# Fitting an antibody to a charged surface on a NIPSNAP protein

How do you grip a surface that water already suits so well? Our site, on a NIPSNAP family protein from Actinomycetes, mixes glutamate-rich helices with a few hydrophobic side chains, beside strands that carry arginines. A binder has to repay each charge for the water it displaces.

Here is the target: MFYEIRRENGFPGKGDDLARSMADQVIPVHEANGMTVLGSFRIPDEDAVVWIRRFTSVAEKVEILEAVHESAEWQGIEEAVAGVVKNSETTRLEALPGSALQ

And here is our starting antibody Fv: VH: EVQLVQSGAEVKKPGASVKVSCKASGYKFTYYYMYWVRQAPGQGLEWIGEILADDREKNFNEKFKSRATLTVDTSTSTAYLELSSLRSEDTAVYYCAREGKRSYWGQGTLVTVSS VL: DIQMTQSPSSLSASVGDRVTITCKASQNVNKYVAWFQQKPGKAPKGLIYSAKNLQSGVPSRFSGSGSGTDFTLTISSLQPEDFATYYCQQYVDYPLTFGQGTKVEIK

The predicted pose of the binder on its target:
């Protein structure tokens, strides 16, 4: 089991659009395809959103991402998402002993 | 039609580096991992590592981590493997492959390391 | 690293034979095993993912089974084009690892 923190960097001035797209479309599509999303956050004073994901294995992550990419829901929003997301960064995390997230 | 087309065969001396390209077409390059596998003559398959073109996330077999570099160029949908400090035991066919339910493989690139 | 051990290393068979190849993982890999076919001078070709799911375009004479540590690839009626080397692969955790291969030869 592992976690990821993923940062979506928006185009300049697109932070509000990015936050709406993430909350209303992107994250719900990922959850509908089986992803466990633990939280999502707007970074104050930046055009960026951070969200935290949990996976039981590498294989599960690959399966979920493939299911998202092949879904009609994702294909229907991907152009709009590309208009607000400039790039993304992902860091793999493992829970520390005693972390509330295990 | 998904296609992975690799660069041509290479002959290198020990201590040199090699860079193999893998041009993808027929799918959205940023949504899938591309991994690299090698096969020494008469031997099995050995996974080197992978890269996700979306965020340049990389994962390596520790055996190769100090010598292997994985990169992508999203404007050309091309993945690259660079392997440095070559030895004769690095002589192999190098494959790129798209990870997923439907695996697609490049045709392979023979890298020969000889004195 | 998760070790994948195939049996047998090679076998001889005739057209029409039922062929069974096994793969054993050194630890639990759940269902996350793939099978590949490779002919001499060619790239591997995916046959099975998630232990039992045929990839698109793979003939129905191929089947996979197993979970946990023990996995099987079966060819129900061997055809001339099935003489090749077969590899299992786990993809549950890094590094991704392959079995050593099973060469299926004409008898």
């Amino acid at each position: 089991m592992f976690y990821e923190i993923r940062r979506e960097n928006g185009f300049p001035g697109k932070g509000d659009d990015l936050a709406r797209s993430m909350a209303d479309q992107v994250i719900p599509v990922h959850e509908a395809n089986g992803m466990t999303v633990l939280g999502s956050f707007r970074i104050p004073d930046e055009d960026a959103v951070v969200w935290i994901r949990r996976f039981t294995s590498v294989a599960e992550k690959v399966e979920i991402l493939e299911a998202v990419h092949e879904s009609a829901e994702w294909q229907g929003i991907e152009e709009a998402v590309a208009g607000v997301v400039k790039n993304s960064e992902t860091t793999r995390l493992e829970a520390l002993p005693g972390s509330a997230l295990q | 039609e998904v296609q992975l087309v690799q660069s041509g065969a290479e002959v290198k001396k020990p201590g040199a580096s090699v860079k193999v390209s893998c041009k993808a077409s027929g799918y959205k390059f940023t949504y899938y991992y591309m991994y690299w596998v090698r096969q020494a003559p008469g031997q099995g398959l050995e996974w080197i590592g992978e890269i996700l073109a979306d965020d340049r996330e990389k994962n390596f077999n520790e055996k190769f981590k100090s010598r292997a570099t994985l990169t992508v160029d999203t404007s050309t949908s091309t993945a690259y493997l660079e392997l440095s400090s070559l030895r004769s035991e690095d002589t192999a066919v190098y494959y790129c492959a798209r990870e997923g339910k439907r695996s697609y493989w490049g045709q392979g690139t023979l890298v020969t390391v000889s004195s | 690293d998760i070790q994948m051990t195939q049996s047998p290393s090679s076998l001889s068979a005739s057209v029409g034979d039922r062929v069974t190849i096994t793969c054993k993982a050194s630890q639990n890999v759940n269902k996350y095993v793939a099978w590949f076919q490779q002919k001499p001078g060619k790239a591997p070709k995916g046959l099975i993912y998630s232990a039992k799911n045929l990839q698109s375009g793979v003939p129905s004479r191929f089947s996979g089974s197993g979970s946990g540590t023990d996995f099987t690839l079966t060819i129900s009626s061997l055809q001339p084009e099935d003489f090749a080397t077969y590899y299992c692969q786990q993809y549950v955790d890094y590094p991704l690892t392959f079995g050593q291969g099973t060469k299926v030869e004409i008898k």

Every structure and binding effect we discuss is computed, and nothing has been measured. Antibody residues carry H: or L: for the heavy or light chain and are numbered sequentially along each, while target residues have no prefix. We compare each mutant with the parent sequence, meaning the best design so far.

## Mutant 1

We begin with H:Tyr33 to Phe, in CDR-H1. The tyrosine hydrogen-bonds to Lys61 and rests against Val62.

Predicted affinity is about the same, so the parent sequence stays. Phenylalanine keeps the Val62 contact without the hydrogen bond, which suggests that the hydroxyl is dispensable.

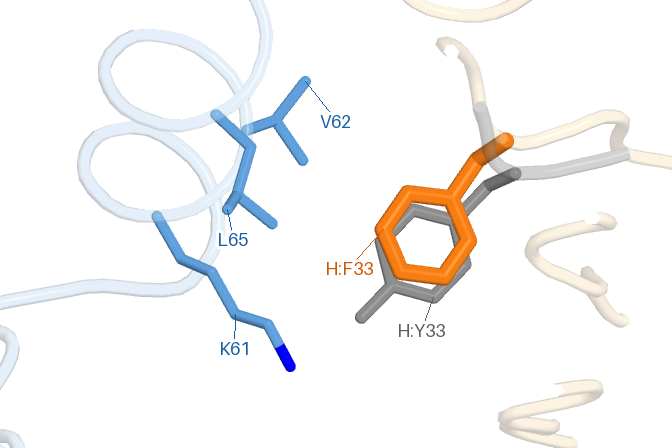
H:Tyr33 (gray) to Phe (orange), with target residues Lys61, Val62 and Leu65 in blue. These views use one predicted model apiece and draw its polar contacts as dashes; the description keeps to bonds found in a majority of the models.

## Mutant 2

Now take H:Tyr33 to Met, replacing the ring that meets Lys61 and Val62 with a flexible chain.

Predicted affinity decreases. Methionine finds no lasting contact, and L:Ser50 loses its hydrogen bond to Glu63. Hydrophobic character alone seems insufficient here.

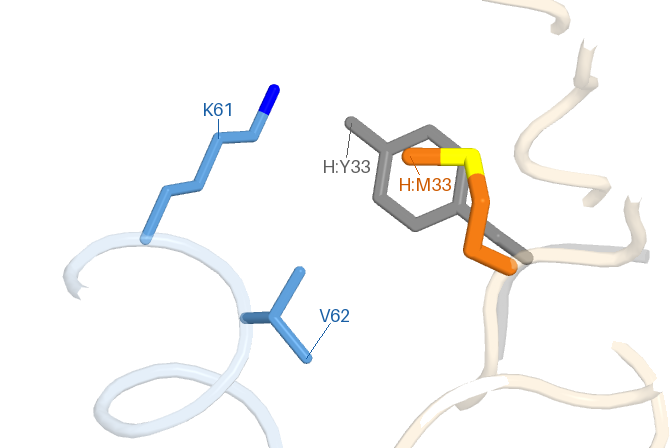
H:Tyr33 to Met, beside Lys61 and Val62.

## Mutant 3

In CDR-H2 we have H:Asp55 to Glu. The aspartate forms a salt bridge with Arg6, touches Ser88 and hydrogen-bonds to Thr90.

The prediction hardly moves. Glutamate pairs with Arg6 and Arg53 and reaches Leu65, but H:Asp54 loses Arg6 and H:Lys101 loses Glu66. The gains and losses plausibly cancel.

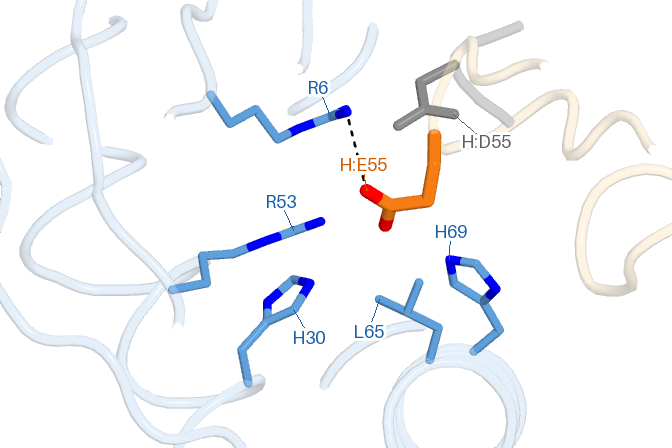
H:Asp55 to Glu near Arg6, Arg53 and Leu65, with the old binder overlaid on the new pose.

## Mutant 4

Two mutations come together: H:Asp54 to Tyr and, in CDR-H3, H:Lys101 to Leu. The aspartate pairs with Arg6, while the lysine contacts Glu66 and pairs with Glu70.

Predicted affinity is much lower. Tyrosine now lies against Trp74 and leucine against Glu63, but both salt bridges are gone. Packing probably compensates poorly for them, though we cannot apportion the blame.

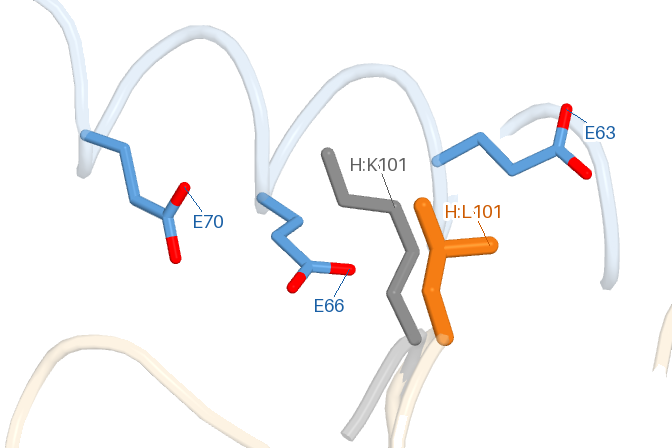
H:Lys101 to Leu, among Glu63, Glu66 and Glu70.

## Mutant 5

Over in CDR-L3, L:Asp93 to Leu changes a residue that only grazes Val58 and Arg92.

Predicted affinity holds level. Leucine makes no persistent contact, so there seems little at stake in this exchange.

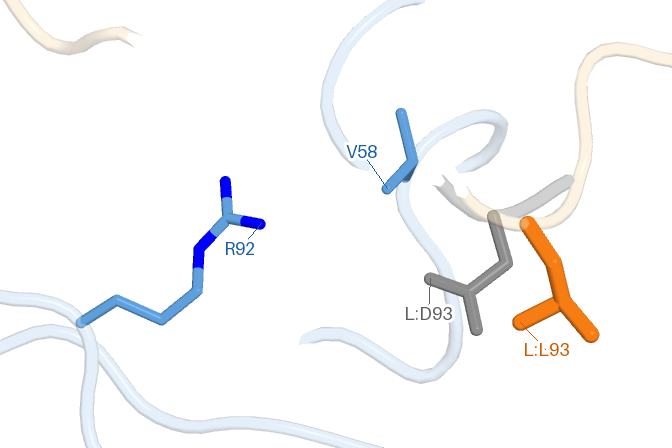
L:Asp93 to Leu, near Val58 and Arg92.

## Mutant 6

What about H:Tyr32 to His? This CDR-H1 tyrosine leans on Glu66.

The mutant is inferior by the score. Histidine keeps that contact and adds a hydrogen bond to Glu70, but the antibody shifts. H:Lys28 loses its salt bridge to Glu78, and H:Tyr31 and H:Tyr33 lose hydrogen bonds, which likely outweighs the local gain.

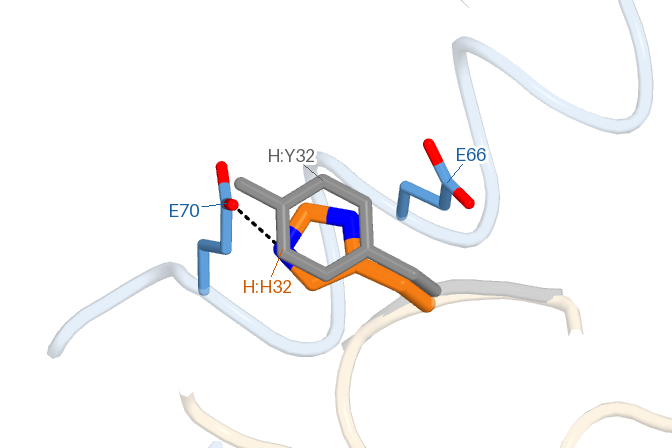
H:Tyr32 to His near Glu66 and Glu70, with the old binder overlaid on the new pose.

## Mutant 7

L:Lys31 to Asn removes a CDR-L1 charge that just brushes Glu63.

We see essentially no change in predicted affinity. Asparagine has no steady partner, and the lysine presumably contributes little in this parent sequence.

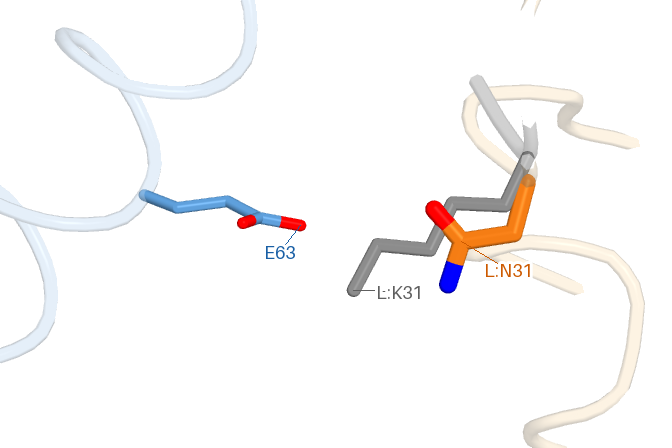
L:Lys31 to Asn, near Glu63.

## Mutant 8

Next we combine H:Tyr33 to Pro with H:Glu57 to Asp. The tyrosine meets Lys61 and Val62, and the CDR-H2 glutamate pairs with Lys61 while sitting near the like-charged Glu4.

Predicted affinity is roughly unchanged. Yet proline makes no stable contact, and aspartate loses the salt bridge while staying near Glu4. The contacts do not explain this tolerance.

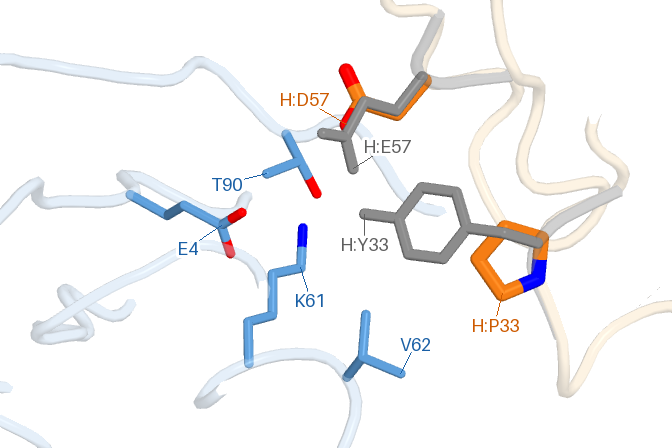
H:Tyr33 to Pro and H:Glu57 to Asp, with Glu4, Lys61, Val62 and Thr90.

## Mutant 9

H:Tyr33 to Asp puts an acid where the tyrosine touches Lys61 and Val62.

Predicted affinity is lower. Aspartate engages neither residue. Since proline also gives up those contacts, their loss cannot be the whole explanation. Perhaps this position prefers a rigid, uncharged side chain.

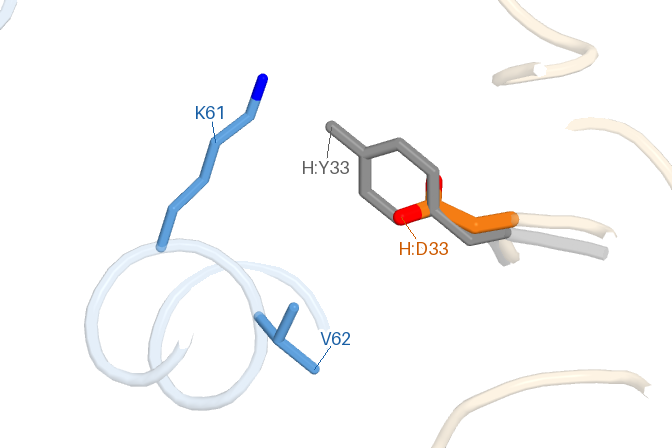
H:Tyr33 to Asp, beside Lys61 and Val62.

## Mutant 10

Consider H:Glu99 to His together with L:Asp93 to Asn. The CDR-H3 glutamate sits against Val62, and the aspartate skims Val58 and Arg92.

Predicted affinity increases, and both mutations enter the parent sequence. Histidine only grazes Val62, and asparagine has no lasting contact. Shedding negative charge near an acidic helix may help, but neither mutation is tested alone.

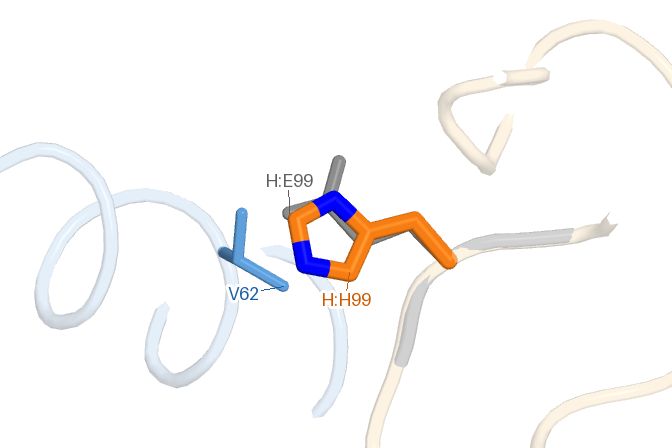
H:Glu99 to His, next to Val62.

## Mutant 11

On this new parent sequence come H:Tyr32 to Pro and H:Asp55 to Ala. The tyrosine touches Glu66, and the aspartate holds Arg6 and Thr90.

Predicted affinity decreases sharply. Proline contacts Leu65 and Glu66, but alanine finds no partner. The antibody shifts, costing H:Lys28 its salt bridge and H:Tyr31 its hydrogen bonds to His69 and Trp74. Either mutation could be responsible.

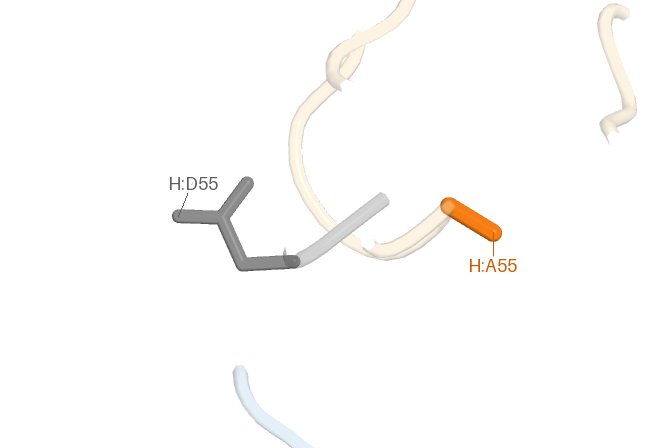
H:Asp55 to Ala, with the old binder overlaid on the new pose and no target residue close enough to draw.

## Mutant 12

H:Leu52 to Tyr enlarges a CDR-H2 residue that has no regular contact with the target.

By the score, it is about a tie. Tyrosine reaches Leu65, but that extra contact apparently adds little, and leucine stays.

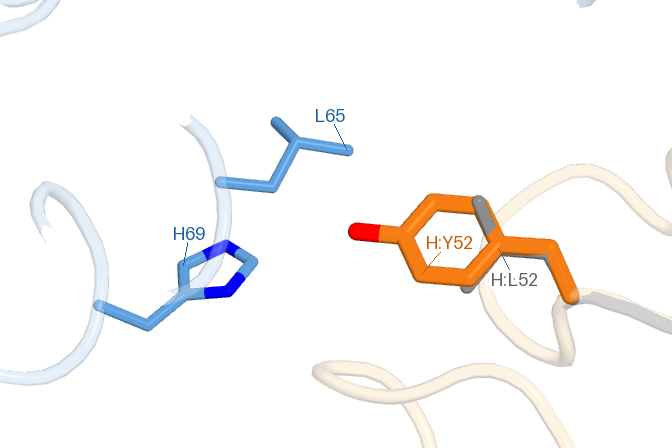
H:Leu52 to Tyr, with Leu65 and His69.

## Mutant 13

H:Tyr31 to Phe removes a hydroxyl from CDR-H1. In the current parent sequence, this tyrosine lies against His69 and Trp74, hydrogen-bonds to Trp74 and Glu78, and bonds to His69 through its backbone.

Predicted affinity is far lower. The ring packing and backbone bond survive, but the side-chain hydrogen bonds vanish, as does the salt bridge from H:Lys101 to Glu70. Unlike the hydroxyl of H:Tyr33, this one appears to be an anchor.

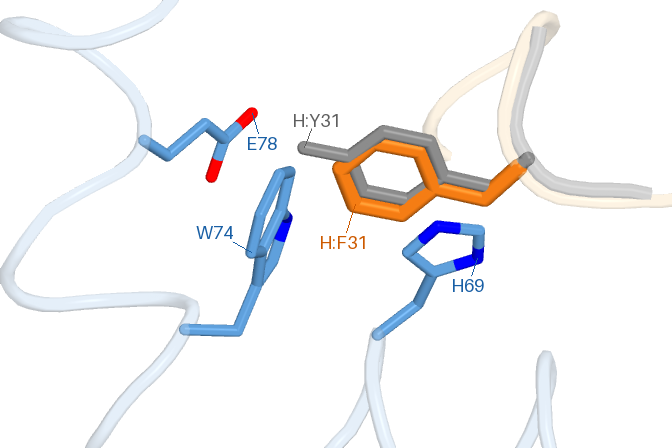
H:Tyr31 to Phe, with His69, Trp74 and Glu78.

## Mutant 14

L:Val92 to Ile adds one carbon to a CDR-L3 residue that lightly touches Ser57, Val58 and Ala59.

This mutant is superior by the score and becomes the parent sequence. Isoleucine touches the same residues just as lightly, while L:Tyr32 and L:Ser50 lose contacts with Glu63. Nothing in these contacts accounts for the gain.

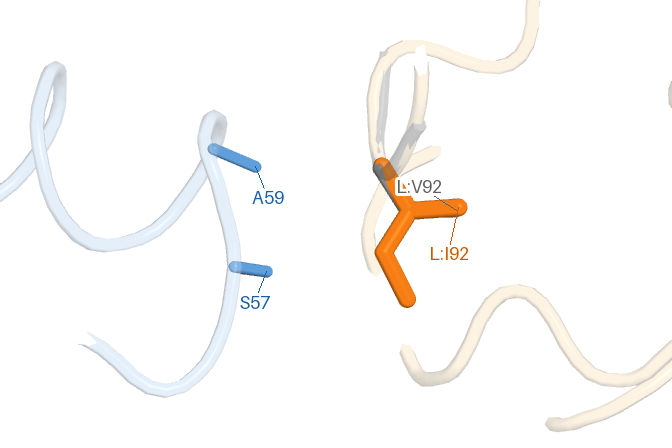
L:Val92 to Ile, near Ser57 and Ala59.

## Mutant 15

Now we pair H:Tyr31 to Met with L:Ile92 to Met. The tyrosine engages His69, Trp74 and Glu78, and the isoleucine brushes Ser57 through Ala59.

The result is far inferior by the score. L:Met92 makes a backbone hydrogen bond with Val58, but H:Met31 retains only His69, and H:Arg102 loses its salt bridge to Glu70. Losing the tyrosine is a plausible cause, given the phenylalanine result, though both mutations may contribute.

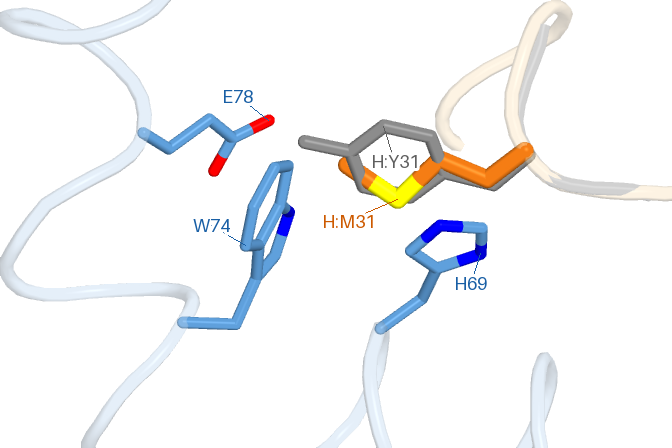
H:Tyr31 to Met, with His69, Trp74 and Glu78.

## Mutant 16

H:Glu57 to Asp returns on its own, shortening the acid that pairs with Lys61 near Glu4.

Predicted affinity decreases. The salt bridge survives, but H:Tyr31 loses Trp74 and H:Lys28 loses Glu78. Reaching Lys61 with a shorter side chain may strain the fit elsewhere. That would agree with mutant 8, where aspartate lets go of Lys61 at no net cost.

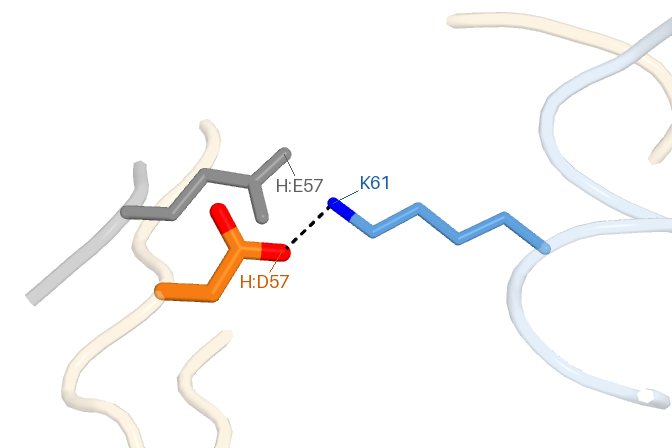
H:Glu57 to Asp, beside Lys61.

## Mutant 17

H:Asp55 to Tyr puts an aromatic ring in place of the acid that holds Arg6 and Thr90.

Predicted affinity is much lower. Tyrosine contacts Arg6, His30, Leu65 and His69, yet the salt bridge is gone, H:Tyr31 loses Trp74, and H:Tyr33 loses Lys61. Lost charge and added bulk probably outweigh the broader contact.

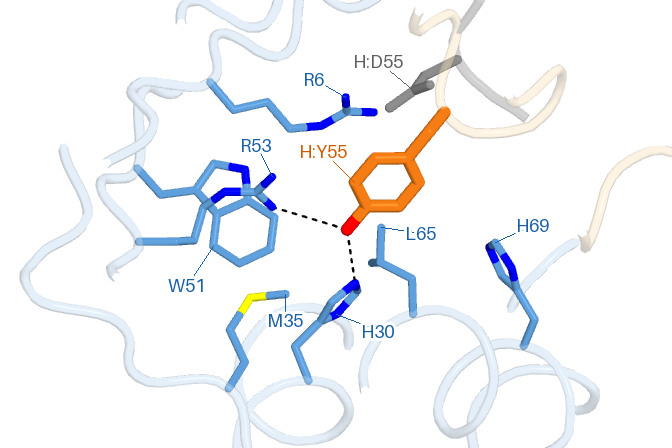
H:Asp55 to Tyr near Arg6, His30, Leu65 and His69, with the old binder overlaid on the new pose.

## What this target asks of a binder

Our best design is mutant 14, which carries H:Glu99 to His, L:Asp93 to Asn and L:Val92 to Ile. Its predicted affinity is far higher than at the start, and its interface is modelled with confidence.

Here is its sequence: VH: EVQLVQSGAEVKKPGASVKVSCKASGYKFTYYYMYWVRQAPGQGLEWIGEILADDREKNFNEKFKSRATLTVDTSTSTAYLELSSLRSEDTAVYYCARHGKRSYWGQGTLVTVSS VL: DIQMTQSPSSLSASVGDRVTITCKASQNVNKYVAWFQQKPGKAPKGLIYSAKNLQSGVPSRFSGSGSGTDFTLTISSLQPEDFATYYCQQYINYPLTFGQGTKVEIK

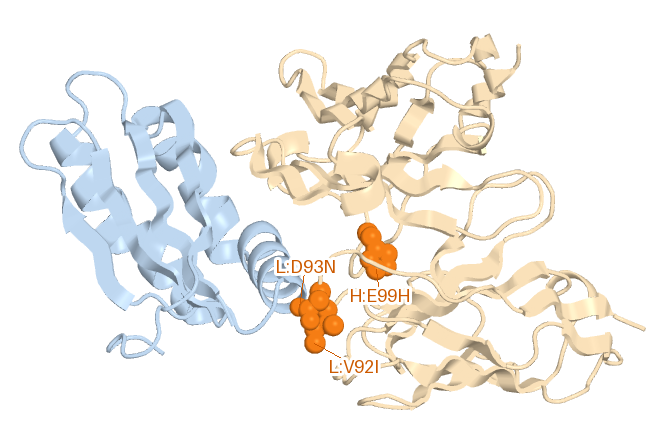
The final complex, with the target pale blue, the binder pale orange and the changed side chains as orange spheres.

So what do the predictions favor? They favor tyrosine at H:31, with its ring against His69 and Trp74 and its hydroxyl bonded to Trp74 and Glu78. They favor an acid at H:55, and probably H:54, facing Arg6, and the reach of glutamate at H:57 toward Lys61. In the final model, H:Lys28, H:Arg102 and L:Lys31 meet the helical glutamates with positive charge, though the last was replaceable earlier, and light-chain tyrosines cover Val58 and Ala59.

Tyrosine is preferred at H:32, while H:33 accepts tyrosine or phenylalanine more readily than methionine or aspartate. Where contact is faint, the predictions favor isoleucine at L:92 and the combination of H:His99 and L:Asn93 over two acids. They count against trading salt bridges for bulk, and against new contacts that come at the expense of CDR-H1's hold on His69, Trp74 and Glu78.